# A minibinder on the dioxygenase domain of ALKBH1A

The surface covered by the binder combined an exposed β-strand edge with a neighboring patch of aliphatic and aromatic side chains, bordered by acidic residues. It belonged to the Fe2OG dioxygenase domain of ALKBH1A, a DNA N(6)-methyladenine demethylase from Arabidopsis thaliana.

Target sequence: RPEGAIVNYFGIGDTLGGHLDDMEADWSKPIVSMSLGCKAIFLLGGKSKDDPPHAMYLRSGDVVLMAGEARECFHGIPRIFTGEENADIGALESELSHESGHFFAEYIKTSRININIRQVF

Starting minibinder, 94 residues: DEEVEVESETRPDGSRYEIRRYREGDDTERKVTIRFPPESDPSKENTLDGNIRTSPNGRPRITQDFRAEPAEDGAAFSLAELLRHIAEAFRLAQ

Modelled complex:
Amino acid sequence: RPEGAIVNYFGIGDTLGGHLDDMEADWSKPIVSMSLGCKAIFLLGGKSKDDPPHAMYLRSGDVVLMAGEARECFHGIPRIFTGEENADIGALESELSHESGHFFAEYIKTSRININIRQVF
Amino acid sequence: DEEVEVESETRPDGSRYEIRRYREGDDTERKVTIRFPPESDPSKENTLDGNIRTSPNGRPRITQDFRAEPAEDGAAFSLAELLRHIAEAFRLAQ
């Protein structure tokens, strides 16, 4: 059951440097990270900033579960790619109001949305 | 000094959105309270509190952080419900 969410909105040229998720969160609970919109490069490092990262693409609709040791690893988004494919809001269309569905369908043509869902218990 | 502008809206499903706007230099912060009837028990009321911050020179330029309040009078709600309300809050806050 979700207890909260952090949402980041990435436009052209936006990046997010290497970081750990909030240390105040319960480390025993997973974070569900959802991607929507433009493709991005995701870097997953280790528990130290000196650990070499693994790079992977995250595309609209991808879900990453950060649990266990992954919760303690640094990660970041060095780049997004605009204009490569038409993303849609997918299954969320039926969950959103008509106004919100239209708004986000236009927004994600040039942007990426990352939704990190946490359980505080 | 901060400026406070308050807007509110009630949606057709009975949910109520209150948006308080603050300025900090070039940044704007929107404190949002969402009160909604959960689908599992519409006679109850759940509350989400959050912030939407726009930093014209920030990376990322827009961040949003929401949490569910402990709700003595609330009920369970789904991820889909959470995402719906967060999305509506973002659209309404522009």
């Amino acid at each position: 059951r979700p207890e909260g969410a952090i949402v980041n909105y990435f436009g052209i040229g936006d990046t997010l440097g290497g970081h750990l998720d909030d240390m105040e969160a319960d480390w025993s609970k997973p974070i569900v990270s959802m991607s929507l919109g433009c493709k991005a490069i995701f870097l997953l490092g280790g528990k130290s900033k000196d650990d070499p990262p693994h790079a992977m693409y995250l595309r609209s609709g991808d879900v990453v579960l950060m649990a266990g040791e992954a919760r303690e690893c640094f990660h970041g988004i060095p780049r997004i790619f605009t204009g490569e494919e038409n993303a849609d809001i997918g299954a969320l269309e039926s969950e959103l109001s008509h106004e919100s569905g239209h708004f986000f369908a236009e927004y994600i043509k040039t942007s990426r949305i990352n939704i990190n869902i946490r359980q505080v218990f | 000094d901060e400026e406070v502008e308050v807007e509110s809206e009630t949606r057709p499903d009975g949910s109520r959105y209150e948006i308080r706007r603050y300025r900090e230099g070039d940044d704007t912060e929107r404190k949002v309270t969402i009160r909604f009837p959960p689908e599992s028990d519409p006679s109850k009321e759940n509350t989400l509190d959050g912030n939407i911050r726009t930093s014209p020179n920030g990376r990322p330029r827009i961040t949003q952080d929401f949490r569910a309040e402990p709700a003595e009078d609330g009920a369970a709600f789904s991820l889909a419900e959470l995402l719906r309300h967060i999305a509506e809050a973002f659209r309404l806050a522009q």

The binder's fifth strand paired with the target's backbone from Glu3 to Tyr9, while its helix lay across the target's Met34, Phe103, Phe104, Ile115 and Ile117. All structures and binding outcomes described here were computed predictions, not measurements. Each design was built on and compared with the template, meaning the best design so far, and its edits were carried forward only if it replaced that template.

## Design 1: E24D

Glu24, on the binder's second strand, had no lasting contact with the target. Shortening it to aspartate made predicted binding much weaker, and the binder could not be placed reliably. Contacts did not explain this, though aspartate's low strand propensity may have mattered.

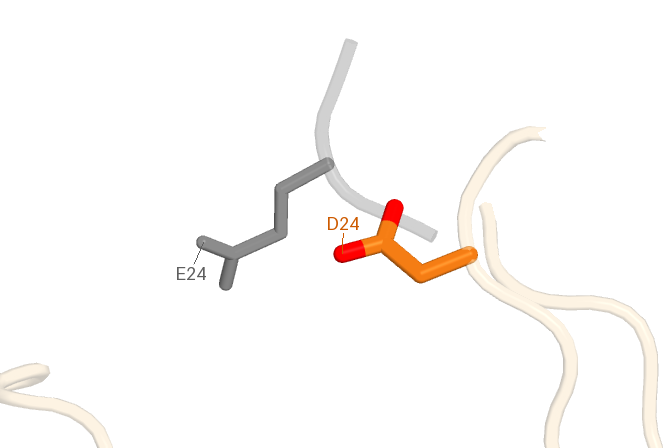
E24D overlaid on the earlier pose, old side chain gray and new orange, with no target residue (blue elsewhere) near enough to draw. Dashes in these pictures mark polar contacts in a single prediction; some don't hold up in repeat predictions, and the text doesn't count them.

## Design 2: I62E

The binder's Ile62, on the pairing strand, shared backbone hydrogen bonding with the target's Tyr9 and rested against it. With glutamate there, predicted binding was far weaker. No dependable pose emerged, plausibly because a charge was poorly suited to packing against an aromatic ring.

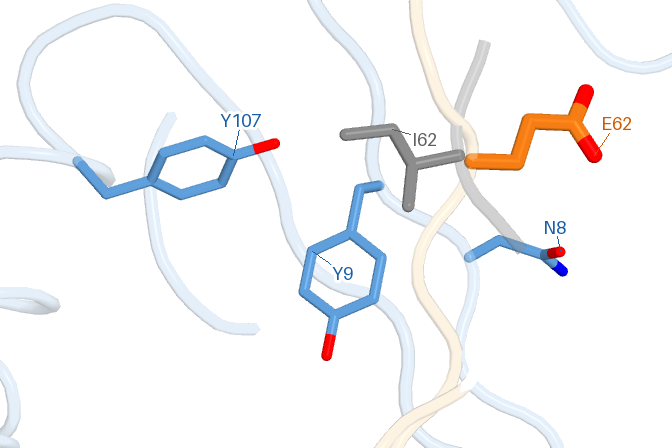
I62E overlaid on the earlier pose, with target Asn8, Tyr9 and Tyr107.

## Design 3: F77L

Phe77, in a binder loop, only grazed the target's Pro2. Leucine weakened predicted binding and left the pose uncertain. So slight a contact offered little explanation; the ring may have supported the loop itself.

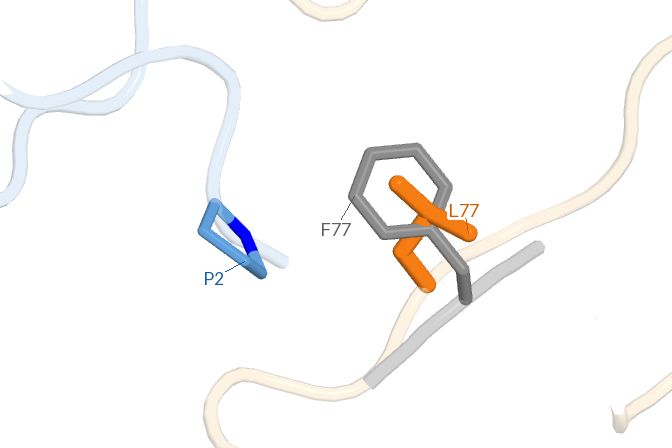
F77L overlaid on the earlier pose, beside target Pro2.

## Design 4: D65L and A68T

On the pairing strand, Asp65 lay against the target's Ile6 and formed a salt bridge with its Arg118, while Ala68 paired with the backbone of target Glu3. Together the edits gave weaker predicted binding, without a reliable pose. Leucine could not preserve the salt bridge, a possible cause, but neither edit was tested alone.

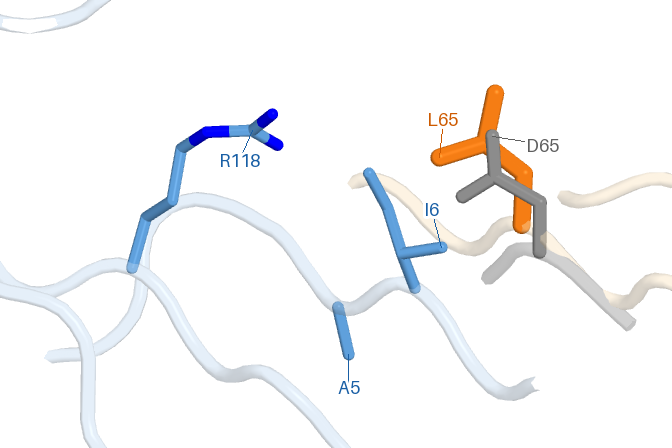
D65L with target Ala5, Ile6 and Arg118.

## Design 5: R61N and A68Y

At opposite ends of the pairing strand, Arg61 formed a salt bridge with target Asp14 and Ala68 bonded to the backbone of target Glu3. Predicted binding became much weaker, and the binder's placement doubtful. Either the lost charge or the added bulk could have been responsible.

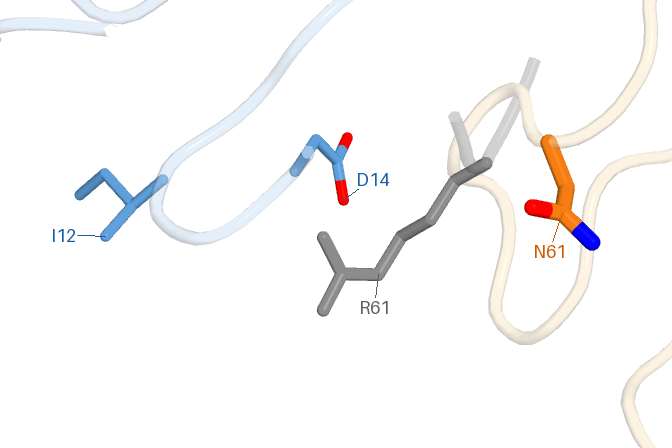
R61N overlaid on the earlier pose, with target Ile12 and Asp14.

## Design 6: F77V

Valine replaced the binder's Phe77, the loop residue that brushed target Pro2. Predicted binding was far weaker, with no trustworthy pose. Both smaller aliphatic replacements had now fared poorly, suggesting a structural role for the ring.

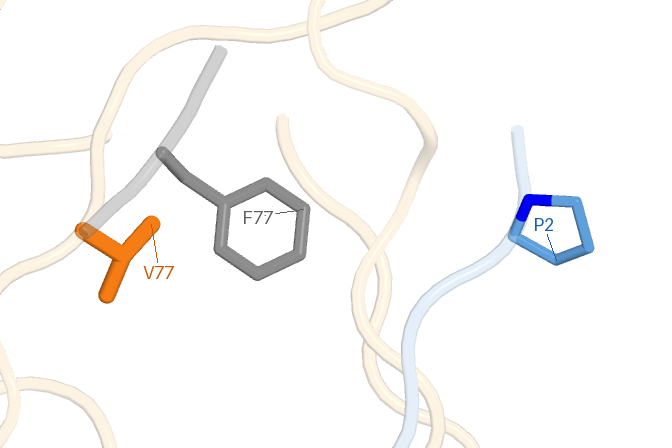
F77V beside target Pro2.

## Design 7: L79F

Leu79, on the binder's helix, sat against target Ile117. Phenylalanine strengthened predicted binding, and this design became the template. The ring met target Met34 and the pose shifted: binder Pro70 and Phe77 settled against the target's N-terminal residues, while Arg11 lost its salt bridge to target Glu99 and Pro60 left target Asn8 and Phe10. The larger side chain probably filled the hydrophobic patch better.

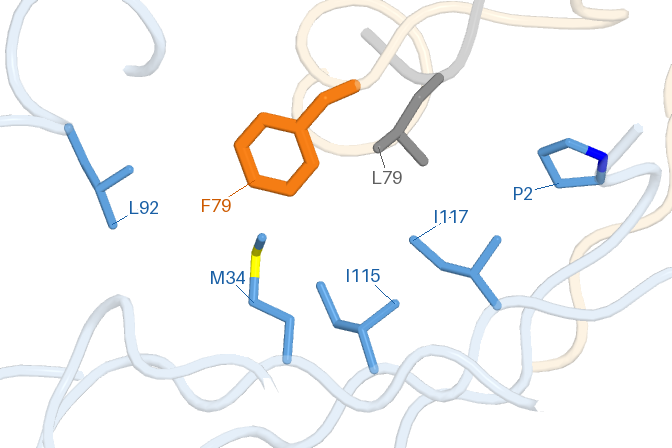
L79F with target Pro2, Met34, Leu92, Ile115 and Ile117.

## Design 8: Q64M, F66L and F79W

The binder's Gln64 and Phe66 paired with target Val7 and Ala5, respectively, and Gln64 also hydrogen-bonded to target Tyr9. Binder Phe79 touched target Met34. Changing all three weakened predicted binding.

The strand moved, with Met64 and Leu66 now pairing along target Asn114 to Arg118, and backbone bonds to target Glu3 and Tyr9 disappeared. Trp79 reached target Ile12, Asp14, Met34 and Ile117. Abandoning the original pairing was the likely cost, though no single edit could be blamed.

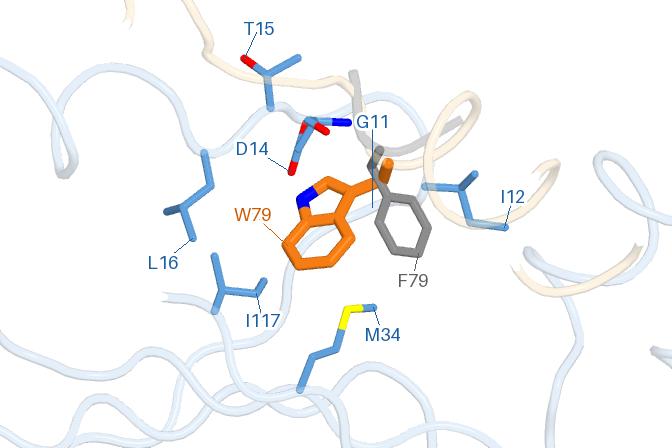
F79W amid target residues including Ile12, Asp14, Met34 and Ile117.

## Design 9: G50A and F90W

Gly50, on the binder's fourth strand, had no persistent target contact, whereas Phe90 on its helix nestled among target Tyr9, Phe103, Phe104 and Tyr107. Predicted binding was stronger, and both edits entered the template.

Trp90 kept the same partners, Ala50 stayed out of the interface, and binder Gln94 lost touch with target Phe103. The broader indole may have covered the aromatic cluster better, or alanine may have steadied the sheet.

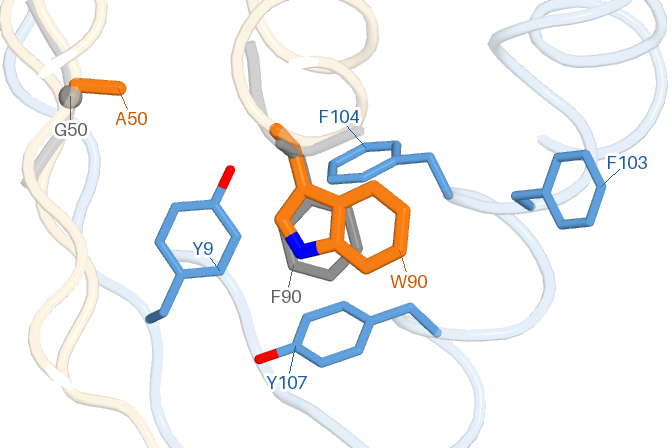
F90W and G50A, with target Tyr9, Phe103, Phe104 and Tyr107.

## Design 10: T63Q and A68R

On the pairing strand, Thr63 skimmed target Val7 and Asn8, and Ala68 held the backbone of target Glu3. The result was much weaker predicted binding.

Gln63 nevertheless gained packing with target Ile6, and Arg68 added a salt bridge to target Glu3. Meanwhile binder Phe77 lost target Pro2 and Glu3, and binder Ile86 lost target Phe104. The new contacts apparently did not make up for this disturbance.

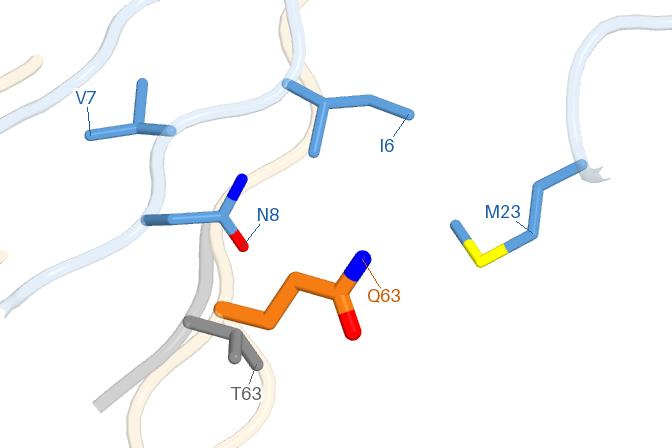
T63Q with target Ile6, Val7, Asn8 and Met23.

## Design 11: R67E and A68R

The binder's Arg67 lightly touched target Glu3 and Gly4, next to the backbone pairing made by Ala68. Editing both left predicted binding far weaker and the pose unresolved. Suspicion fell on Arg68, which the previous design shared.

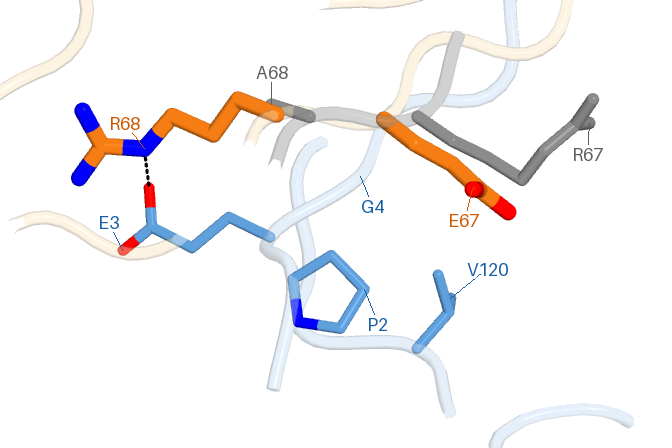
R67E and A68R with target Pro2, Glu3, Gly4 and Val120.

## Design 12: R67E

The charge of binder Arg67, at the fringe of target Glu3 and Gly4, was next reversed alone. Predicted binding was essentially unchanged, and the template stood. Glu67 made only glancing contacts, including with target Arg118; binder Arg59 gained contacts while Leu83 and Ile86 lost some. This tolerance further implicated A68R in the preceding loss.

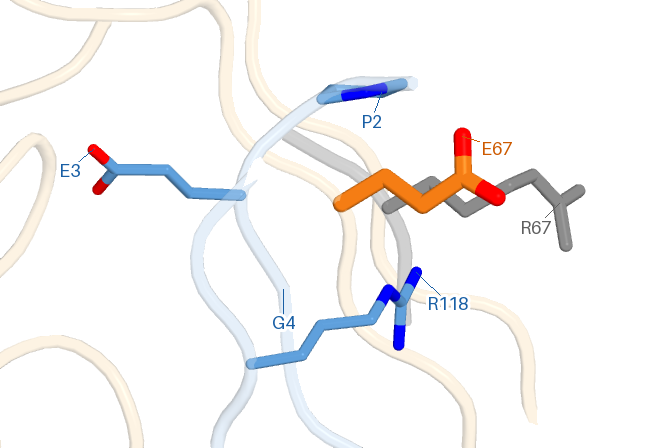
R67E with target Pro2, Glu3, Gly4 and Arg118.

## Design 13: T63Q, R67E and F79M

Binder Thr63 and Arg67 were marginal to the interface, while Phe79 by now pressed against target Met34, Leu36 and Leu92. The combination produced stronger predicted binding, and all three edits were carried forward.

Gln63 rested on target Ile6, Glu67 remained peripheral, and Met79 reached target Ile117. Flexible methionine may have adapted well to the patch, and glutamine may have added useful packing, but their contributions were not separated.

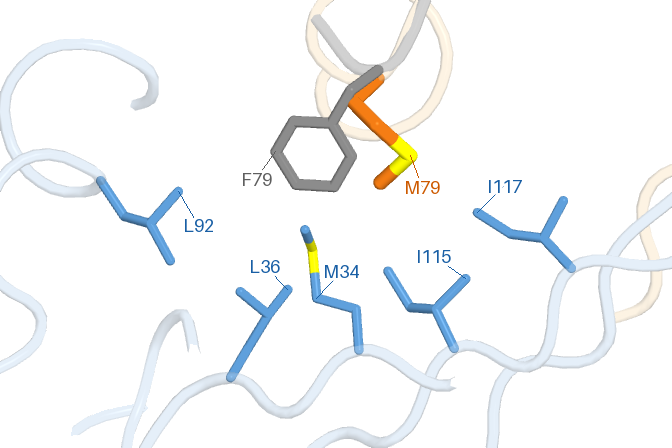
F79M with target Met34, Leu36, Leu92, Ile115 and Ile117.

## Design 14: R59Y and E67Y

From a binder loop, Arg59 hydrogen-bonded to the backbone of target Ile12 and formed a salt bridge with target Asp14. Binder Glu67 skirted the target's N-terminal residues and Arg118. With tyrosine at both positions, predicted binding was much weaker.

Tyr59 lay against target Phe10 and Asp14 to Leu16, bonding to the Thr15 backbone, and Tyr67 met target Pro2. This packing may have been a poor exchange for the salt bridge, although either edit could have contributed.

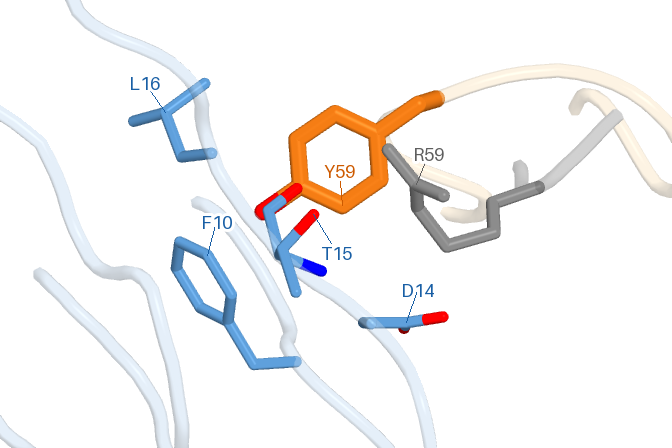
R59Y with the old binder overlaid on the new pose, near target Phe10, Asp14, Thr15 and Leu16.

## Design 15: Q64L, A76L and A80I

Binder Gln64 both packed against and hydrogen-bonded to target Val7 and Tyr9. Ala76 in the loop and Ala80 in the helix scarcely reached target Glu3 and Glu95, respectively. Predicted binding weakened sharply, leaving no credible pose. Leucine lacks glutamine's hydrogen-bonding amide, and larger nonpolar groups may also have suited the acidic border poorly.

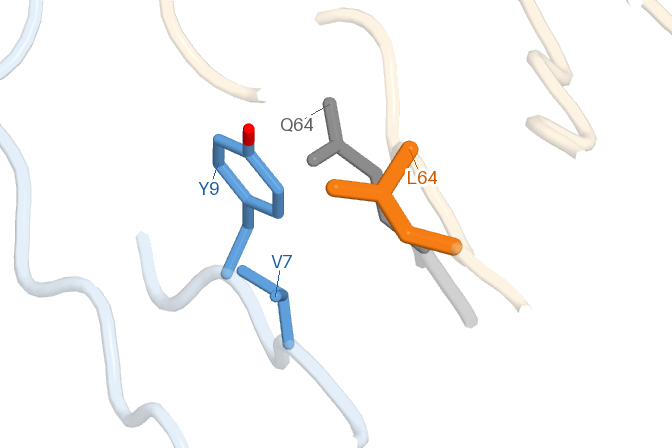
Q64L overlaid on the earlier pose, with target Val7 and Tyr9.

## Design 16: A68R

Binder Ala68, the backbone partner of target Glu3, was now changed alone. Arginine made predicted binding far weaker and the placement unreliable. Every design with a larger residue here had lost ground, consistent with limited room at the strand's end, though only arginine was tested by itself.

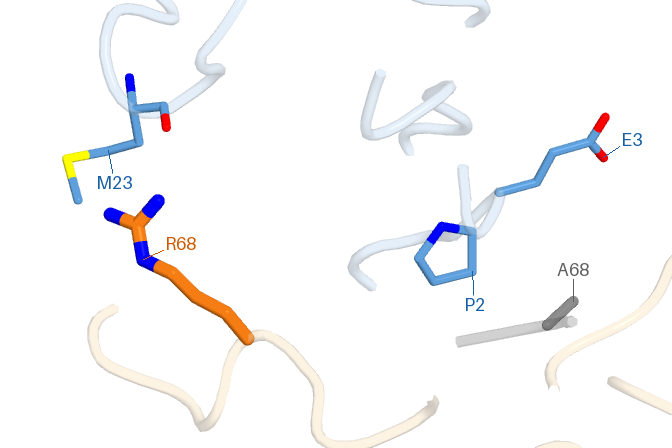
A68R overlaid on the earlier pose, with target Pro2, Glu3 and Met23.

## Design 17: E67T and W90F

Binder Glu67 lay at the interface's margin, and Trp90 occupied the target's aromatic cluster. Weaker predicted binding followed their replacement. Thr67 stayed peripheral, while Phe90 retained target Phe103, Phe104 and Tyr107 but missed Tyr9. Together with design 9, this suggested a preference for tryptophan, although both comparisons involved a second edit.

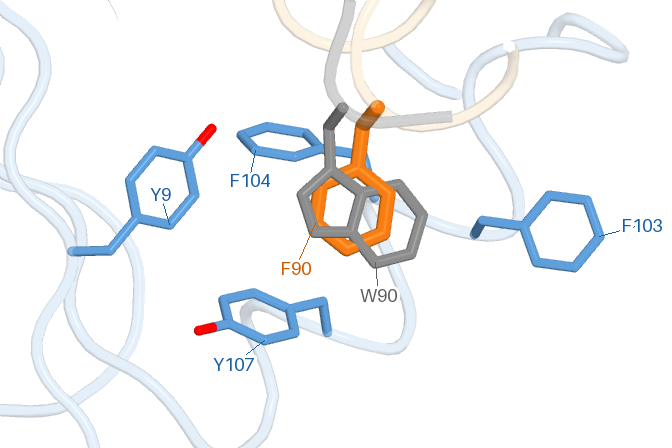
W90F with target Tyr9, Phe103, Phe104 and Tyr107.

## Design 18: D1G and R91Y

The binder's N-terminal Asp1 had no stable target contact, and Arg91 on its helix leaned on target Phe103. Predicted binding grew stronger, and both edits joined the template. Tyr91 covered target Ser100 and Phe103, while Gly1 remained uninvolved. Ring packing seemed the likelier cause, but an effect of D1G was not excluded.

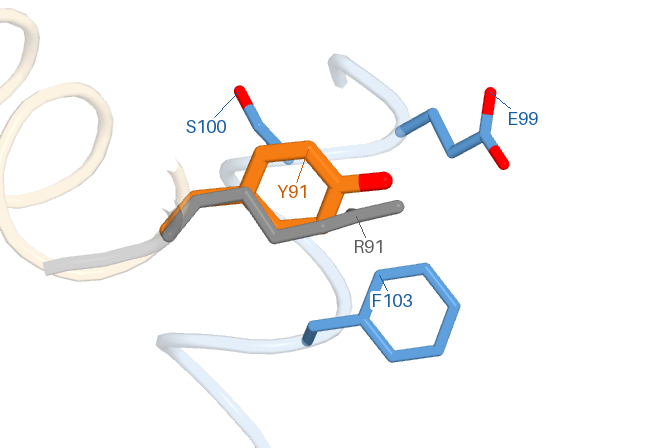
R91Y with target Glu99, Ser100 and Phe103.

## Design 19: A76L and L83I

Binder Ala76 no longer touched the target consistently, while Leu83 on the helix met target Leu96. This pair of edits gave much weaker predicted binding.

Leu76 found no partner, Ile83 switched to target Leu36, and binder Arg61 lost its salt bridge to target Asp14. A β-branched residue may have fitted the helix or patch poorly, but A76L, also present in design 15, remained a suspect.

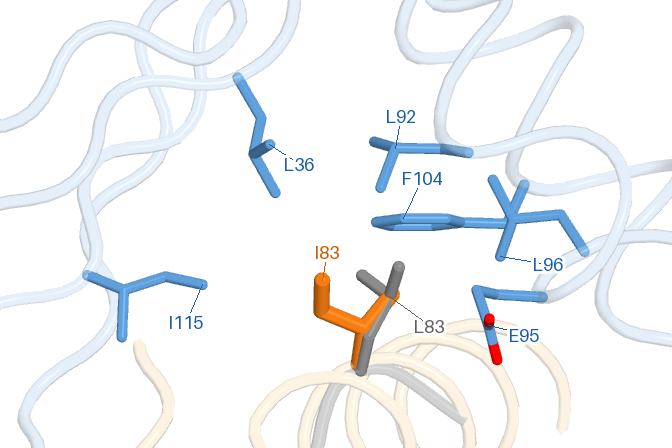
L83I with target Leu36, Leu92, Glu95, Leu96, Phe104 and Ile115.

## The final design

Design 18 was the best overall, with much stronger predicted binding than the start and a confidently modelled interface. It carried D1G, G50A, T63Q, R67E, L79M, F90W and R91Y.

Final sequence: GEEVEVESETRPDGSRYEIRRYREGDDTERKVTIRFPPESDPSKENTLDANIRTSPNGRPRIQQDFEAEPAEDGAAFSMAELLRHIAEAWYLAQ

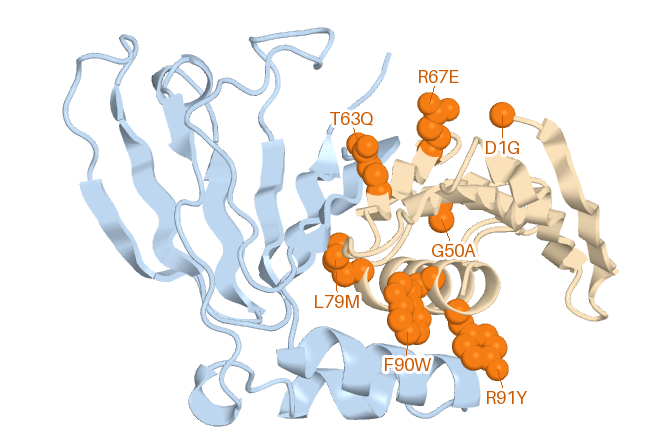
The final complex, with the target pale blue, the binder pale orange and side chains differing from the start as orange spheres.

## What the target wanted from a binder

The predictions favored a strand paired with the target's Glu3, Ala5 and Val7 through binder positions 68, 66 and 64. The best designs kept a small alanine at 68, phenylalanine at 66, and both a hydrogen-bonding glutamine at 64 and a nonpolar isoleucine at 62 against target Tyr9. Arginines at 59 and 61 complemented target Asp14, whereas position 67 accepted either charge.

On the binder's helix, the predictions favored methionine or phenylalanine at 79, with Leu83, Ile86 and Ala87 completing the hydrophobic face. Large rings at 90 and 91 appeared to suit the aromatic surface around target Phe103.

They disfavored glutamate at binder position 62, bulk at 68, smaller aliphatic replacements for Phe77, and combinations that removed polar anchors or displaced the paired strand. Added contacts did not guarantee stronger predicted binding, and even a conservative edit outside the interface, E24D, was costly.